Shaping a minibinder for an AcrR-family regulator

The target was an AcrR-family DNA-binding transcriptional regulator from Bacillaceae, possibly a single domain of it.

Target sequence: MRERILEATIQLLKTRGLSFTVSELTQSLGTSKRTIYQYYDSKAGLIEEIVNQLMQQIKQMEKAIIMDNTLQVGEKLRQLLVLLPTSYGLLDMRLLHDLKRNYYEQWLILDKFIKEEWGAVSDIIDEGVKEGKLRPVQTEILIDVYIGAINGIYAKNEIQTGQMSIQENLNEIVDILLFGVLSEAGKKDIEQ

Starting binder sequence: SKKEAIREAIEILSELRSAVSRALARAKRKGDEEGQAKAQAYLELLKPVLKSAQKALDAEEKAQ

Predicted complex (target, then binder):
Amino acid sequence: MRERILEATIQLLKTRGLSFTVSELTQSLGTSKRTIYQYYDSKAGLIEEIVNQLMQQIKQMEKAIIMDNTLQVGEKLRQLLVLLPTSYGLLDMRLLHDLKRNYYEQWLILDKFIKEEWGAVSDIIDEGVKEGKLRPVQTEILIDVYIGAINGIYAKNEIQTGQMSIQENLNEIVDILLFGVLSEAGKKDIEQ
Amino acid sequence: SKKEAIREAIEILSELRSAVSRALARAKRKGDEEGQAKAQAYLELLKPVLKSAQKALDAEEKAQ
């Protein structure tokens, strides 16, 4: 039952965003509010569980990338940058802003996680610079440009009513950013 | 298509460069030295990135 509630909530988040009601959830499941509250104390608690599960999945994939000794630092960086928007398919920038406004405690959990994830990206960039595989770059500037590009993809996709593959644009922007910051040695590693 | 994705990446990154250029102009008018330095760092990153994107687009067009 707990898993069924989570699955139905994820579907409602896709169609209604954070404005979904517990009544809509009960109708989707064919159950009562009493039954929902046996498993989750509140709507906020339900949202918190979804945030925690998403973060756990991202941490597992991130760890696999970092720990893969077959990957060169440039490829680790590429995979980490692609991982974030792919994993945040539920949490576009507008949804993130709404979360901060209406579910601030759950936003704090996610905000702390996002900061730790940028720390992992920063560590990989620092390693790449030390190994001579990346140009010396200001990590915060690279992250800001990347976030700006992600916002540009979503704004353009919204205007075109989803005609454009977000994943295709993401992959190309990440490849372009990466090639802009790789040294000649780092470029040779990728072309193998 | 890869060519279309590169064109859109160039468009998005060029719009970012334009926004940063306007922010630099505003920072200069205000005498905001921190804002000027940050805007310049963005432009220094974006220049080689956009140059690389244009090279990729040119290569795709020659393959046609």

Every structure and every verdict on binding here came from prediction, and none was measured.

The first variant carried I6→P, and by the model it was far less likely to bind than the starting design. In the binder's first helix, I6 had rested against the target's E172. With proline there, the model could not place the binder reliably. Proline lacks the backbone NH that a helix uses for hydrogen bonding, so it may have distorted this stretch.

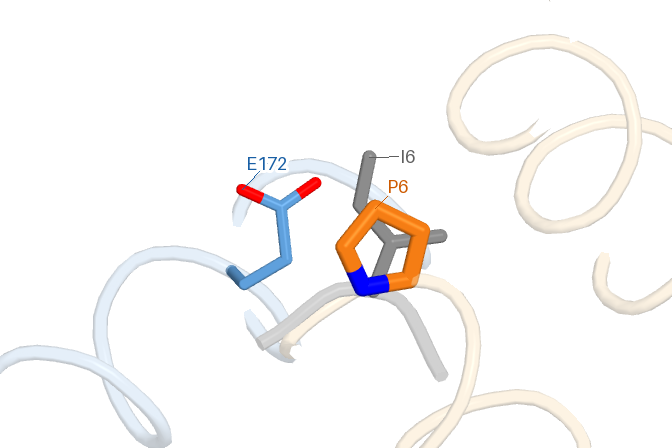
I6→P overlaid on the earlier pose beside target E172, with the old side chain gray, the new one orange and target residues blue. Dashes in these pictures mark polar contacts in a single prediction; the text follows the consensus of the predictions, so the two can differ.

Next came L46→V, in the second helix, which left the predicted chance of binding about the same. The smaller valine still reached the target's V145. Nearby, binder V49 picked up target G180, while binder Y42 lost its hydrogen bond to target D144. The starting design remained the running best.

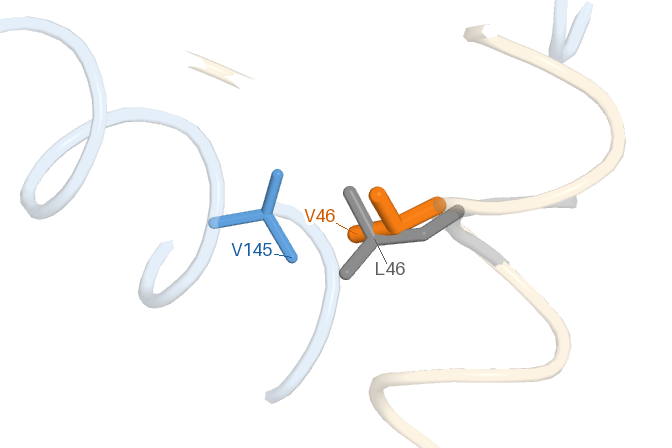
L46→V with target V145.

With E11→D + I12→F + R17→E + R26→E, the model judged binding far less likely and found no dependable pose. Binder E11 had formed a salt bridge with target K156, and I12 had nestled among the target's A149, G152, I153 and I173. Neither arginine had a lasting target contact. A bulky ring could have crowded the space around position 12, but the swaps came together and none could be singled out.

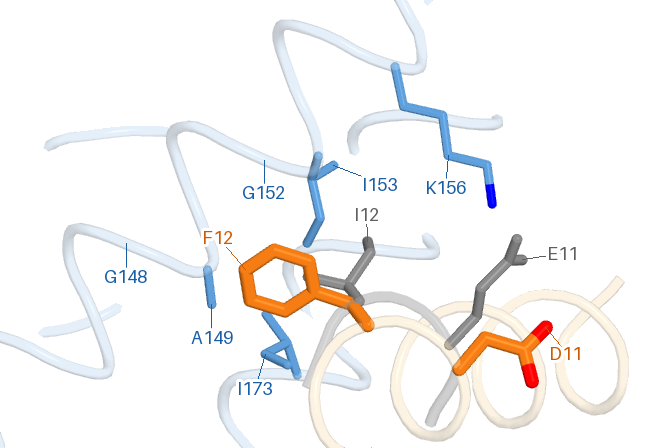
I12→F and E11→D with target G148, A149, G152, I153, K156 and I173.

The combination I6→V + E8→Q + L46→V + A53→P was less likely to bind, by the model. Binder V6, V46 and P53 kept their respective target partners, E172, V145 and I176. Q8 still touched target M164 but gave up the glutamate's contact with K156 and hydrogen bond to N169, although binder E15 gained a salt bridge to K156. Since L46→V had been harmless alone, the changes at position 8 or the proline in the second helix were likelier causes.

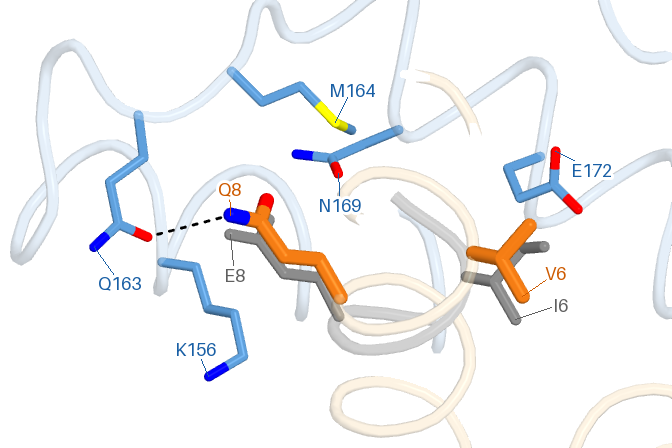
E8→Q and I6→V with target K156, Q163, M164, N169 and E172.

V49→R made binding far less likely in the prediction. This second-helix valine had sat against the target's I176 and L177, and the arginine version had no convincing placement. A long, charged side chain was probably hard to bury against such a greasy surface.

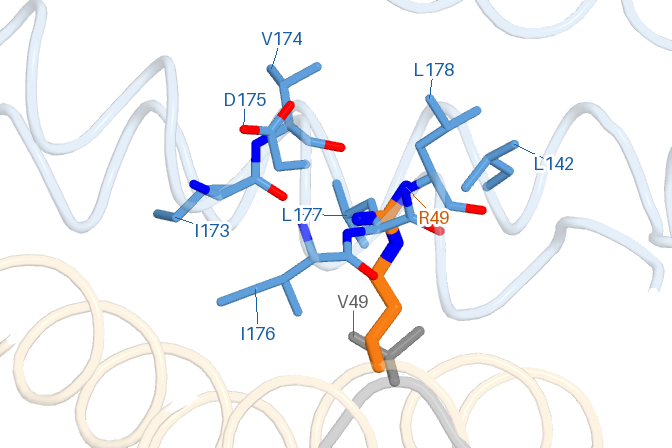
V49→R overlaid on the earlier pose, near target L142, I173, I176 and L177.

A5→I was more likely to bind, by the model, and became the running best. Near the start of the first helix, alanine had touched the target's E168 and E172. Isoleucine kept both and reached N169 as well. Even charged and polar residues have carbon stems to lean on, and the larger side chain may have covered them more fully.

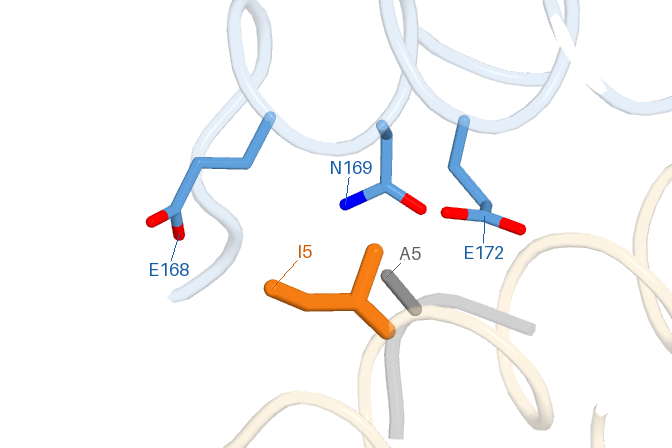
A5→I with target E168, N169 and E172.

On that background, A53→K came out far less likely to bind, and the model settled on no clear pose. The binder's alanine had lain against target I176. Its methyl group apparently suited a close, nonpolar fit that left little room for lysine's length and charge.

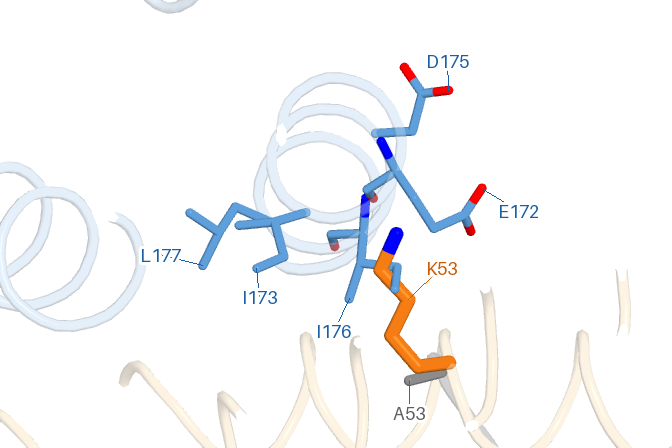
A53→K overlaid on the earlier pose, near target E172, I173, D175, I176 and L177.

A56→R, about a turn farther along the second helix, made the design more likely to bind, by the model, and was carried forward. Alanine had made no consistent contact. Arginine formed salt bridges with the target's E172 and D175 and lay against I176. Its long stem and positive tip seemed well matched to a spot where a hydrophobic surface met an acidic rim.

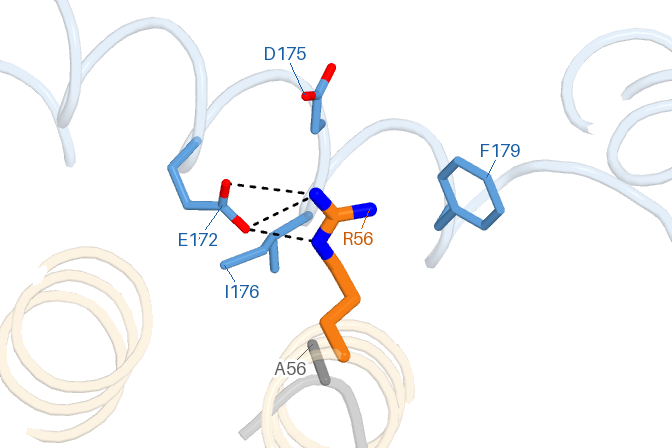
A56→R with target E172, D175, I176 and F179.

The model rated I12→L + Y42→H + L46→P + R56→Q far less likely to bind than the new running best, and could not dock it with confidence. Binder I12 had fitted against the target around G152, Y42 had hydrogen-bonded to target D144, and L46 had touched target V145. Glutamine removed the charge behind R56's salt bridges, and proline may have bent the second helix. Any of these swaps could have contributed.

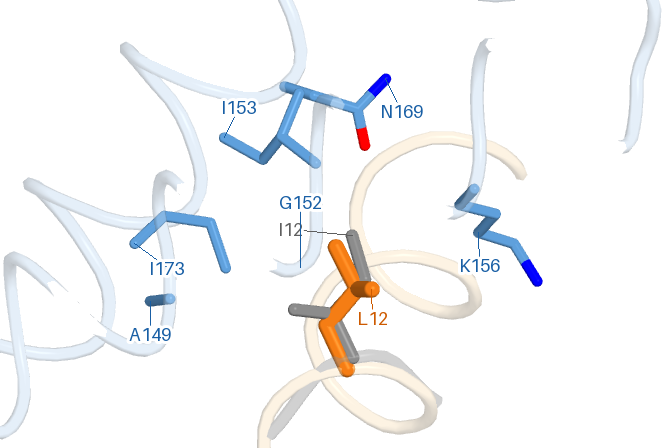
I12→L overlaid on the earlier pose, with target A149, G152, I153, K156, N169 and I173.

After I5→E, the design was about as likely to bind as before, by the model. The glutamate still leaned on target E172, but brought its negative charge close to both that residue and E168. Binder E8 lost its hydrogen bond to target N169 and R56 its salt bridge to D175, while binder A9 gained contact with E172. These contacts did not explain the lack of a penalty, though position 5 may have needed reach more than greasiness. Isoleucine stayed.

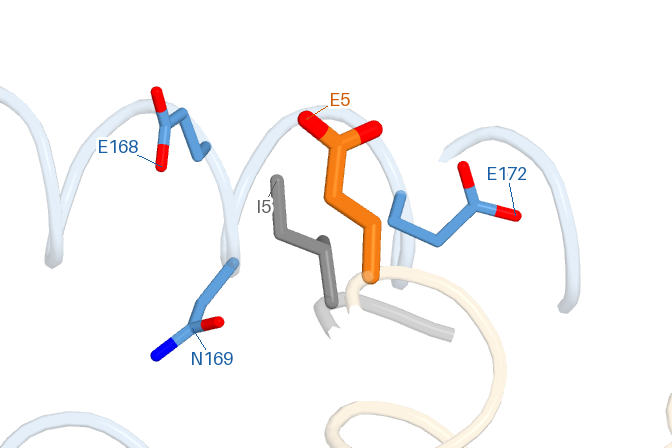
I5→E with target E168, N169 and E172.

E11→D, this time alone, also made no real difference to the predicted likelihood of binding and was not kept. The shorter acid preserved the salt bridge to the target's K156. That suggested the earlier combination containing it had suffered from its other swaps, although the background had changed since.

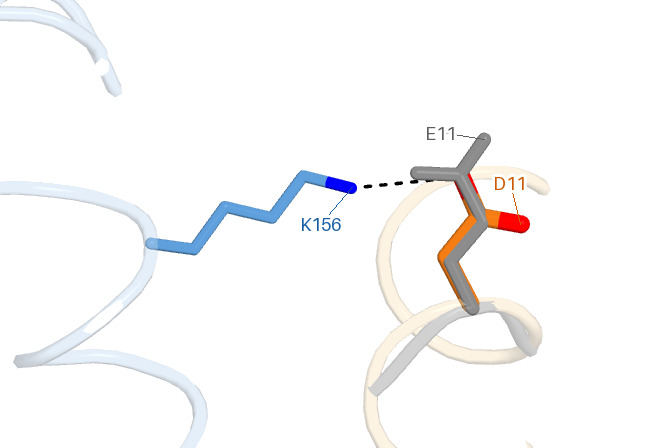
E11→D with target K156.

L45→Q left the design far less likely to bind, by the model. In the middle of the second helix, leucine had pressed into the target's I141, L142 and V145. Glutamine is similar in size, so its polar amide, with few hydrogen-bond partners in that patch, was the probable problem.

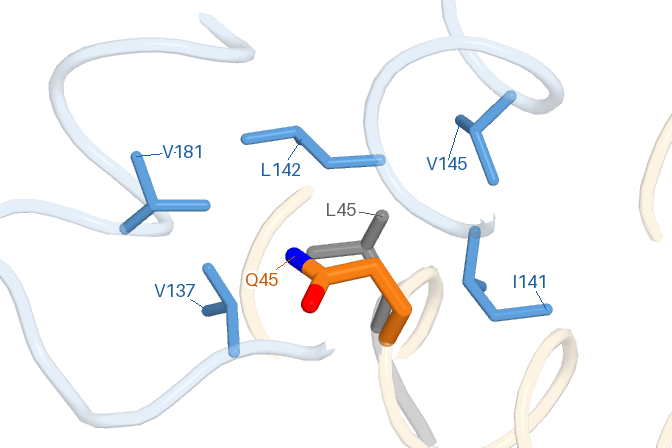
L45→Q with target V137, I141, L142, V145 and V181.

For E8→L + K38→L + A53→S + R56→K, binding was predicted to be far less likely, with no trustworthy pose. The leucines could not reproduce binder E8's hydrogen bond to target N169 or K38's salt bridge to target E140. Serine put a hydroxyl where alanine had met target I176, and lysine kept R56's charge but not its broad, forked tip. Their separate effects remained unknown.

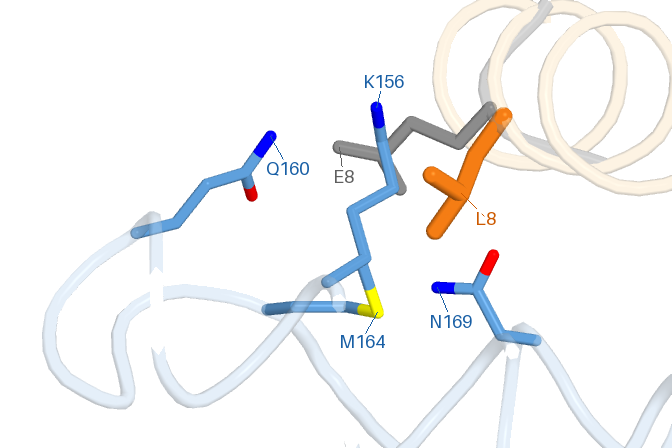
E8→L overlaid on the earlier pose, with target K156, Q160, M164 and N169.

K3→L + E15→S + Y42→K + S52→E proved more likely to bind, by the model, and all these swaps entered the running best. Binder positions 3 and 15 had no regular target contact before or after. K42 kept the tyrosine's packing against the target's I141, D144 and V145, and turned the hydrogen bond with D144 into a salt bridge. E52 kept serine's contact with target F179 and added I176. Better charge pairing and wider packing were plausible explanations, but no swap was tested alone.

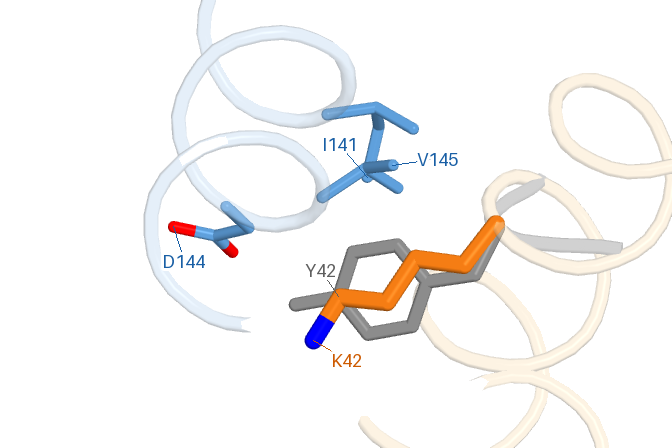
Y42→K with target I141, D144 and V145.

With K38→R, the model found binding neither more nor less likely. Early in the second helix, arginine still rested on the target's I141 but lost lysine's salt bridge to E140, suggesting that this bridge was dispensable. Lysine was retained.

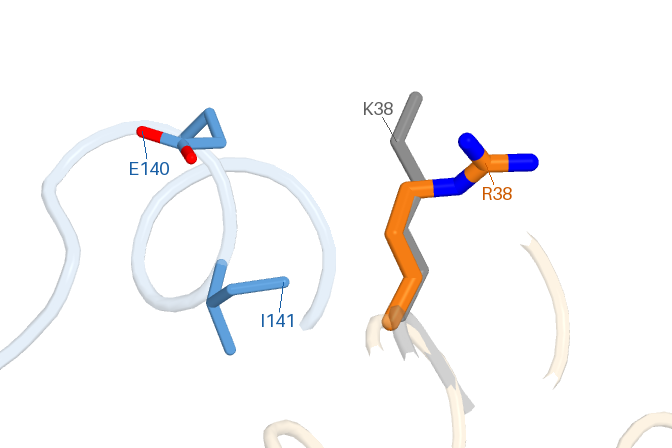
K38→R with target E140 and I141.

The best design overall therefore carried K3→L + A5→I + E15→S + Y42→K + S52→E + A56→R. By the model, it was far more likely to bind than the starting design, and its interface was predicted with confidence.

Final binder sequence: SKLEIIREAIEILSSLRSAVSRALARAKRKGDEEGQAKAQAKLELLKPVLKEAQKRLDAEEKAQ

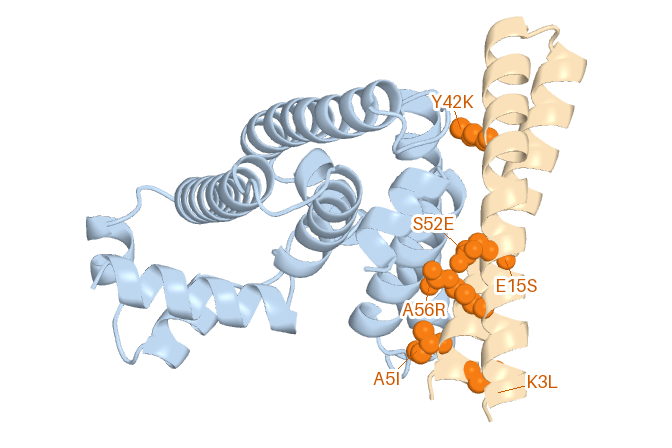
The final complex, with the target pale blue, the binder pale orange and side chains that differ from the start as orange spheres.

So what did this target want? The predictions favored a nonpolar center, with binder L45 on the target's I141, L142 and V145, V49 on L177, and a small A53 on I176. Binder I12 lay against the target around G152, though it was never changed alone, and position 46 accepted leucine or valine. At the edges, they favored a side chain larger than alanine at binder position 5 and an arginine at 56 reaching the target's E172 and D175. Either acid at binder position 11 paired with target K156, while K42 and E52 were supported only as part of a group. What the predictions argued against was proline within the helices, and polar or long, charged side chains in that nonpolar center.